# Side-chain changes in a nanobody designed against a MerR family regulator

The site on this bacterial MerR family transcriptional regulator mixes leucine, isoleucine and valine side chains with acidic, basic and amide groups. A binder has to cover the nonpolar surface without leaving the neighbouring polar groups short of partners. All structures and binding effects described here are computed, not measured.

Target sequence: MTKQQHRIEITTLCRHYQVERTFFSLLSDIGLIETITIQDSLYVDETDIRLIDKIIRLHRELNINPEGIDVIINLLDRIDDLEQQLTASQNRLGLYENN

Starting nanobody (VHH): QVKLEESGGGLVQAGRSLRLSCAASEHLSSFDVMGWFRQAPGKERESVAVINTKDGRTSYADSVKGRFTISRDNAKKTLYLQMNSLKPEDTAVYYCAAINVYPDISVSWGQGTQVTVSS

The two are predicted to dock like this:
Amino acid sequence: MTKQQHRIEITTLCRHYQVERTFFSLLSDIGLIETITIQDSLYVDETDIRLIDKIIRLHRELNINPEGIDVIINLLDRIDDLEQQLTASQNRLGLYENN
Amino acid sequence: QVKLEESGGGLVQAGRSLRLSCAASEHLSSFDVMGWFRQAPGKERESVAVINTKDGRTSYADSVKGRFTISRDNAKKTLYLQMNSLKPEDTAVYYCAAINVYPDISVSWGQGTQVTVSS
Repeated sequence: MTKQQHRIEITTLCRHYQVERTFFSLLSDIGLIETITIQDSLYVDETDIRLIDKIIRLHRELNINPEGIDVIINLLDRIDDLEQQLTASQNRLGLYENN
Repeated sequence: QVKLEESGGGLVQAGRSLRLSCAASEHLSSFDVMGWFRQAPGKERESVAVINTKDGRTSYADSVKGRFTISRDNAKKTLYLQMNSLKPEDTAVYYCAAINVYPDISVSWGQGTQVTVSS
């Protein structure tokens, strides 16, 4: 039950962004996003929503194919994700030290 | 604001080559990505080729793979598109673009240069 609070089903994203499931399948196949299968349904980690939003905007607004989006996003968004994880860890450490 | 100025377009016979240039007012590394886009009459603008300015990785539209090559000269602040084996289907206005992705997406566009390929 608690695992579902950190993941979002692909069908929810398709409805929200008004894109087909095949779009997300292609992104997963090229390694641009990571999906998790739970009981025959596909999910993404909630922390990847900012990345997914950027991917959708690049695709729709600039008409860039998924392979081109991979060139644009892959390294830069992984750095952003690592920086966010670092900030979260530093915040937790700060709370611990203030005890 | 960055200024991007394309050149090298024109009328060319099918099977021939053209080289497009895009002179930038800033160092190319100021952006996350640079690219060439094109818009044919009655169609949406589409990506042709992109280059990641940090690692040099490139990607191409399927319709131009093997024929077009994106490159850059950082010292001259210039992006290039070498277009070989041109086809009438390549007829379009070609735009240079400078793209930042962090923290938010922003795009700077050039004015465009017309490429017309006659059969």

Numbering is sequential along each chain and follows no antibody scheme. Every change is made in the binder and compared with the template, the best design so far.

At the start, the binder's framework residues F37 and W109 rest against target L62, while R45 and S47 hydrogen-bond to target N63. CDR2 lies over target V71, and CDR3 reaches target K54, L58 and L62.

Round 1. After Y102→P, predicted binding to the target is reduced. In CDR3, the tyrosine lies against target D77 and D80, whereas proline meets target L76 and I79. Binder V101 also loses its backbone hydrogen bond to target K54, and binder F37 leaves target I64. Proline's constrained backbone may unsettle the loop.

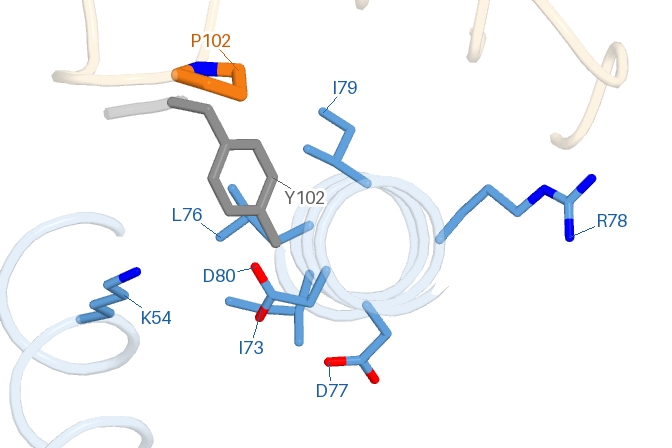
Y102→P near target L76, D77, I79 and D80, with the old side chain in gray, the new one in orange and target residues in blue. Dashes in these pictures mark polar contacts in a single prediction; only those that persist from model to model count as bonds in the text.

Round 2. The D32→S change probably compromises predicted affinity. This CDR1 aspartate has no stable target contact, and serine only grazes target L75. The bond from binder V101 to target K54 disappears, so any effect may be indirect.

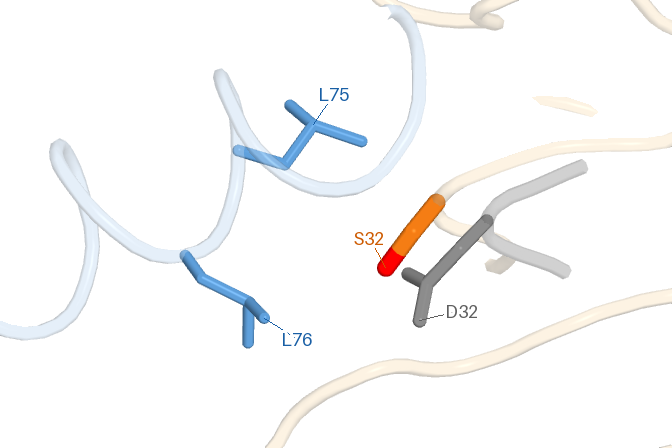
D32→S beside target L75 and L76.

Round 3. Carrying V107→I, the binder is predicted to bind better than the template. The longer CDR3 side chain keeps target L62 and also reaches target E61. Binder I99 and the S47 backbone now engage target L62, and V50 replaces F37 against target I64. The extra carbon plausibly completes the packing around the leucine. This design becomes the template.

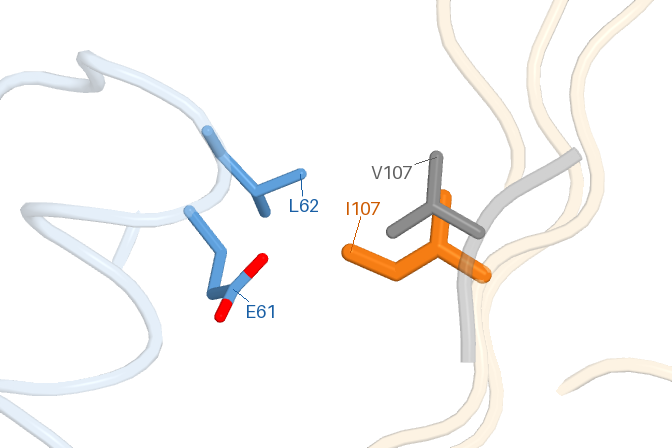
V107→I beside target E61 and L62.

Round 4. With the template as the baseline, I107→F sharply lowers predicted affinity. No reliable bound arrangement emerges. A rigid aromatic ring may be too large for the space beside target E61 and L62, which accepts valine and isoleucine.

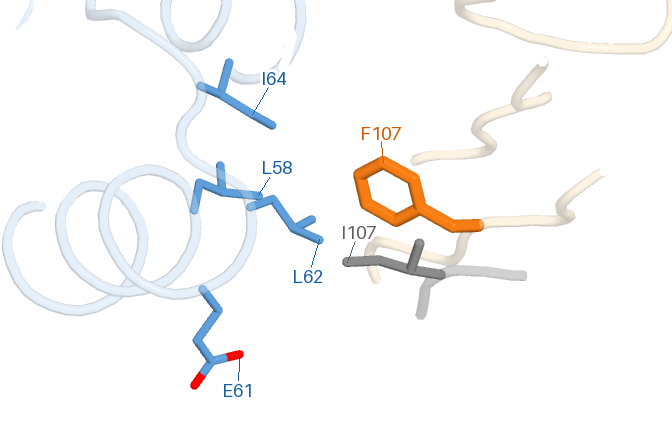
I107→F with target L58, E61, L62 and I64.

Round 5. Predicted binding after Y102→F is reduced. In this template neither ring holds a stable contact with the target, so the contacts do not explain why removing the hydroxyl matters.

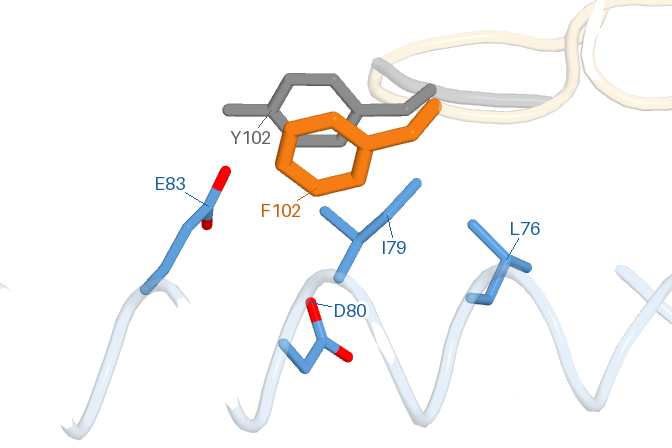
Y102→F near target L76, I79, D80 and E83.

Round 6. The R57→S change is predicted to compromise affinity severely. The CDR2 arginine forms a salt bridge with target D70 and lies against target V71; with serine, the complex cannot be modelled with confidence. Serine has neither the charge nor the reach, which likely removes an anchor.

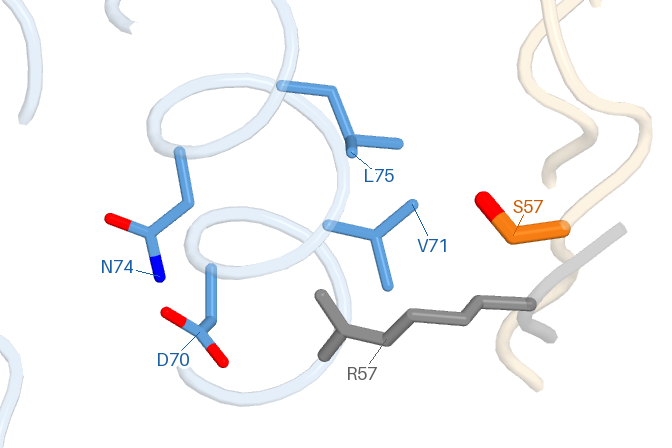
Binder R57→S near target D70, V71, N74 and L75.

Round 7. Carrying N52→Q/V101→Y/I105→Q, the binder is expected to bind far worse than the template. Originally, N52 hydrogen-bonds to the target V71 backbone, the V101 backbone bonds to target K54, and I105 contacts target R57 and L58. The variant has no dependable placement. A longer amide, added bulk or lost hydrophobic packing could each be responsible.

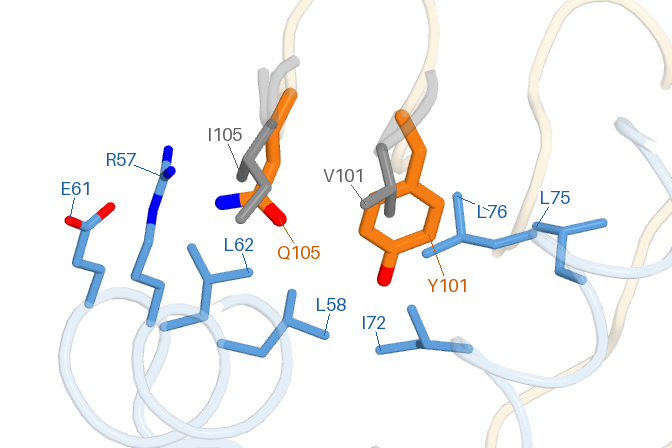
V101→Y/I105→Q near target R57, L58, L62 and I72.

Round 8. Relative to the template, S59→Y raises predicted affinity. The CDR2 serine bonds to the target G68 backbone and touches target V71. Tyrosine spreads across target I64, N65, E67, G68 and V71 and hydrogen-bonds to N65. This broader coverage apparently outweighs the costs: binder D62 approaches the like-charged target E67, and the S47 bond and V50 contact gained in round 3 are lost. The change is carried forward.

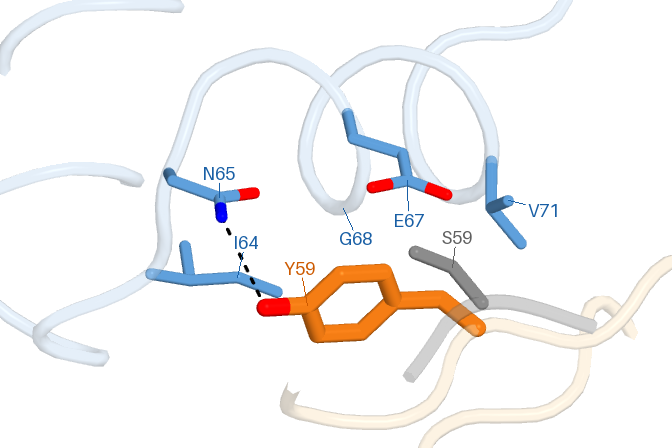
S59→Y with target I64, N65, E67, G68 and V71.

Round 9. After T58→I/Y59→N/P103→G, predicted binding is greatly reduced. Position 58 only brushes target V71 in either form, and position 103 keeps its backbone bond to target K54. Asparagine at 59 retains target G68 and V71 but gives up I64, N65 and E67, while binder R57 loses a bond to the target D70 backbone. Thinner CDR2 contact and a more flexible CDR3 may both contribute, but the changes cannot be separated.

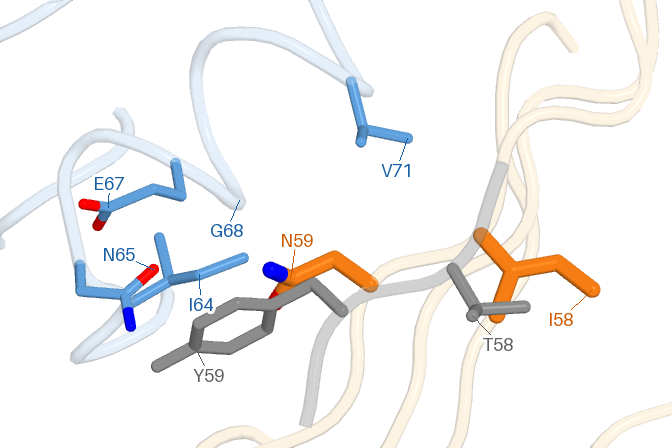
T58→I/Y59→N near target I64, N65, E67, G68 and V71.

Round 10. The Y102→F change, made on the current template, leaves predicted affinity about the same. Tyrosine now lies against target K54, D77, R78 and D81; phenylalanine keeps these and adds target I73. The ring seems sufficient in this setting, unlike in round 5. The template retains tyrosine.

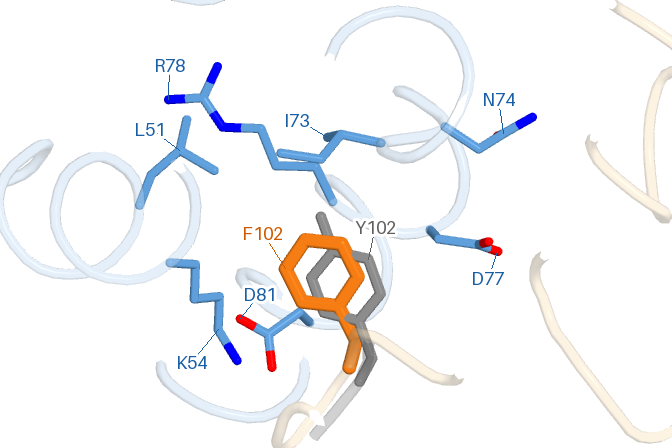
Y102→F among target K54, I73, D77, R78 and D81.

Round 11. Carrying F31→Y/V33→A/V101→S, the binder is predicted to bind better than the template. In CDR1, position 31 has no stable contact in either form, and alanine at 33 still touches target I72. Serine at 101 keeps the backbone bond to target K54 and adds hydrogen bonds to target D77 and the N74 backbone. Binder D32 replaces D55 in bonding to target N74, V50 meets target I72, and binder D62 no longer sits near target E67. A hydroxyl appears well suited to this polar patch, although no single change can be credited. All three enter the template.

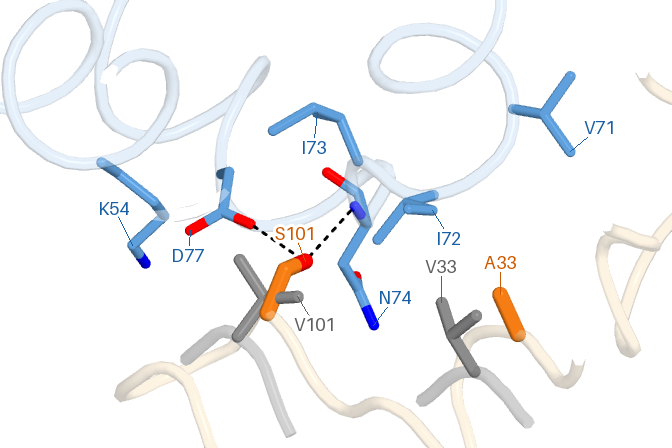
V33→A/V101→S with target K54, I72, N74 and D77.

Round 12. Against this baseline, Y59→L lowers predicted affinity by a large margin. Of the patch that tyrosine covers, leucine touches only target E67. The bond to target N65 goes, as does that from binder S47 to the target N63 backbone. A branched nonpolar side chain may fit poorly beside these polar groups.

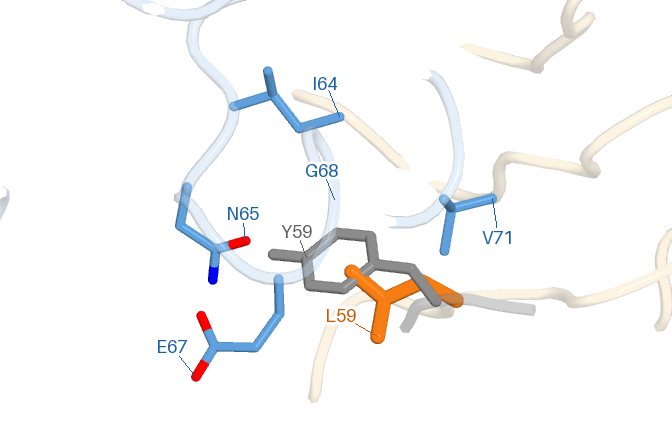
Y59→L with target I64, N65, E67, G68 and V71.

Round 13. Predicted binding after A33→K is greatly reduced. Alanine sits against target I72, and the lysine variant yields no credible complex. A long, charged side chain probably cannot be accommodated against this nonpolar residue.

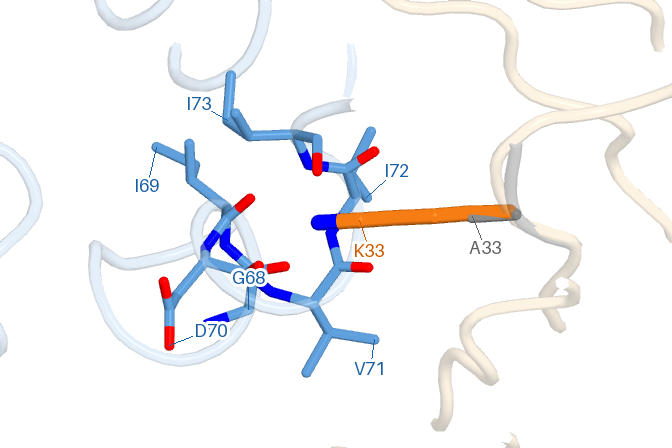
A33→K laid onto the template's pose, near target V71, I72 and I73.

Round 14. The S101→K change severely compromises predicted affinity. Lysine keeps the backbone bond to target K54, touches target I72 and forms a salt bridge with target D77. However, the serine's bond to target N74 is lost, along with binder D32's hold on N74 and the S47 bond to target N63. The ion pair apparently cannot repay the disruption of this compact network.

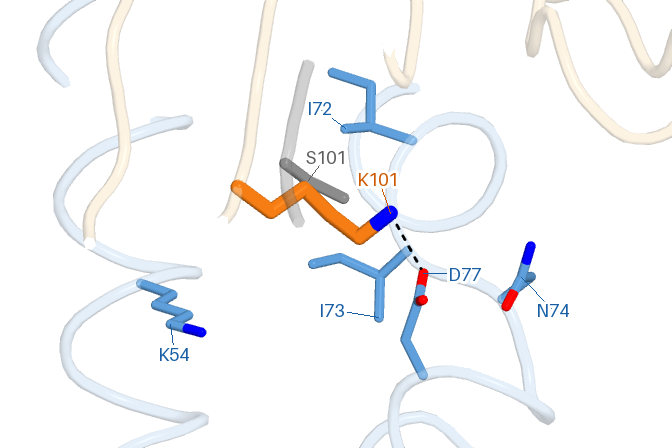
S101→K with target K54, I72, N74 and D77.

Round 15. Carrying A33→L, the binder is expected to bind far worse than the template. Leucine reaches beyond target I72 to L75 and L76, but the binder shifts position. Binder D32 leaves target N74, and F37 leaves target L62. Together with round 13, this suggests that position 33 has little room, even for a hydrophobic residue.

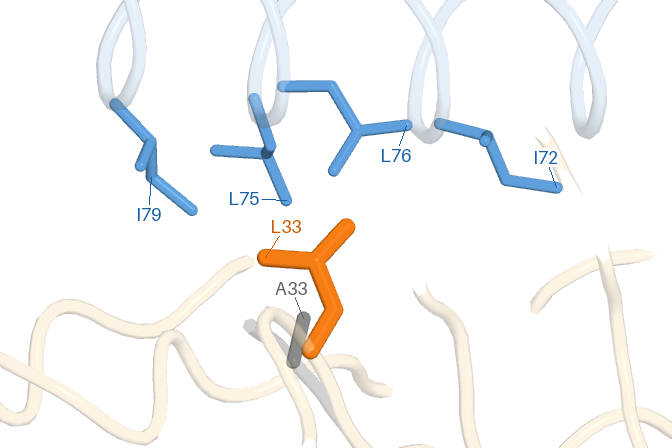
A33→L with target I72, L75, L76 and I79, the old binder laid onto the new pose.

Round 16. With the template as the baseline, N52→D/T58→H/Y102→P sharply lowers predicted affinity, and the binder's placement becomes uncertain. In the template, N52 bonds to the target V71 backbone and T58 skims V71. Y102 lies along target N74, L76, D77 and D80, hydrogen-bonding to D80. Aspartate lacks the amide donor, and proline is already unfavourable in round 1, but the loss cannot be assigned to one change.

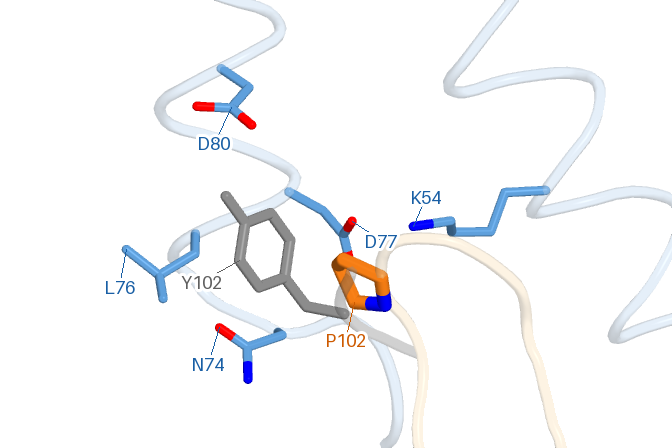
Y102→P laid onto the template's pose, near target N74, L76, D77 and D80.

Round 17. After Y59→S, predicted binding is essentially unchanged. Serine touches only target E67, but binder V50 moves from target I72 to I64 and G68, and S47 pairs backbone to backbone with target N63. Leucine in round 12 brings neither adjustment, so a small residue may let its neighbours compensate. Tyrosine's advantage in round 8 thus seems to depend on context. The template stays as it is.

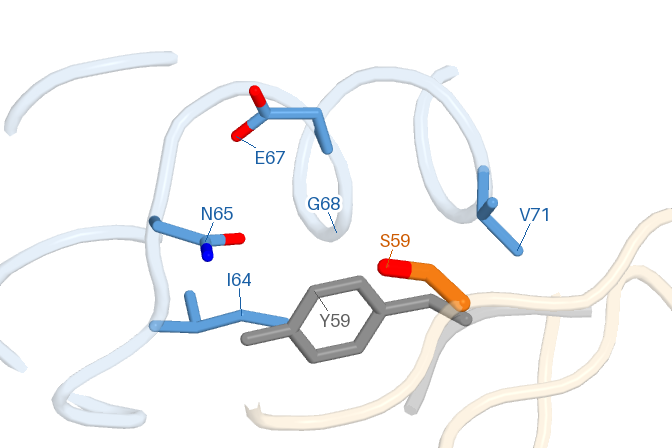
Y59→S with target I64, N65, E67, G68 and V71.

Round 18. The combined Y59→S/S101→V/I107→V change compromises predicted affinity. Serine at 59 contacts only target V71, and valine at 107 keeps target L62 but loses E61. Valine at 101 rests on target K54 and L58 without the bonds to N74 and D77, and binder D32 also releases N74. Because Y59→S alone is neutral, the loss likely involves one or both CDR3 reversions.

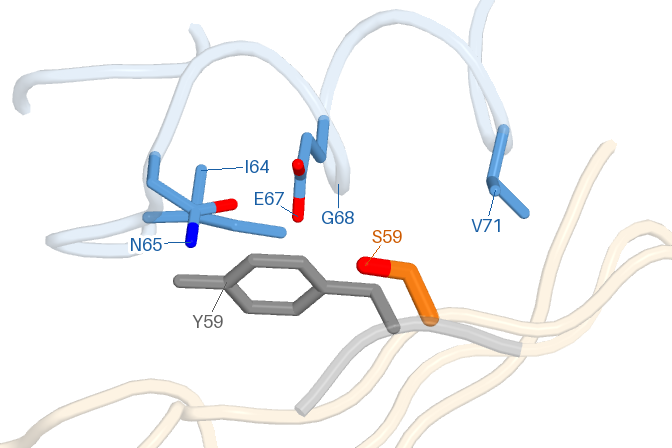
Y59→S, one of this round's changes, near target I64, N65, E67, G68 and V71.

The best design overall is that of round 11, carrying F31→Y/V33→A/S59→Y/V101→S/V107→I. It is predicted to bind far better than the starting nanobody, and its interface is modelled with confidence.

Final sequence: QVKLEESGGGLVQAGRSLRLSCAASEHLSSYDAMGWFRQAPGKERESVAVINTKDGRTYYADSVKGRFTISRDNAKKTLYLQMNSLKPEDTAVYYCAAINSYPDISISWGQGTQVTVSS

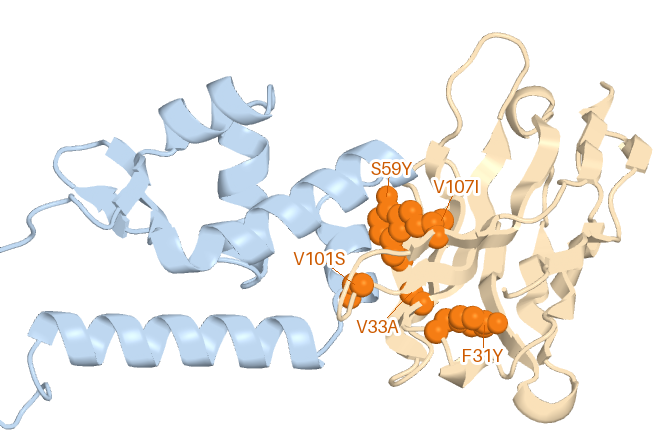
The whole final complex, with the target in pale blue, the binder in pale orange and the side chains that differ from the start as orange spheres.

For this target, the predictions favor hydrophobic cover of target L62 by binder F37, I99, I107 and W109, with isoleucine the best of the residues tried at 107. They favor arginine at binder position 57 opposite target D70, and a small residue at 33 against target I72. Tyrosine at 59 covers the target patch from I64 to V71, although serine does about as well in the final background. Around target K54, N74 and D77, the best design uses short hydrogen-bonding residues, D32 and S101, with an aromatic ring at 102 alongside. Binder N52 and I105 keep their contacts with target V71 and L58, but neither is tested alone.

The predictions disfavor phenylalanine at binder position 107, serine at 57, leucine at 59, proline at 102, lysine at 101, and lysine or leucine at 33. An added salt bridge or hydrophobic contact is not expected to help when it displaces the surrounding interactions.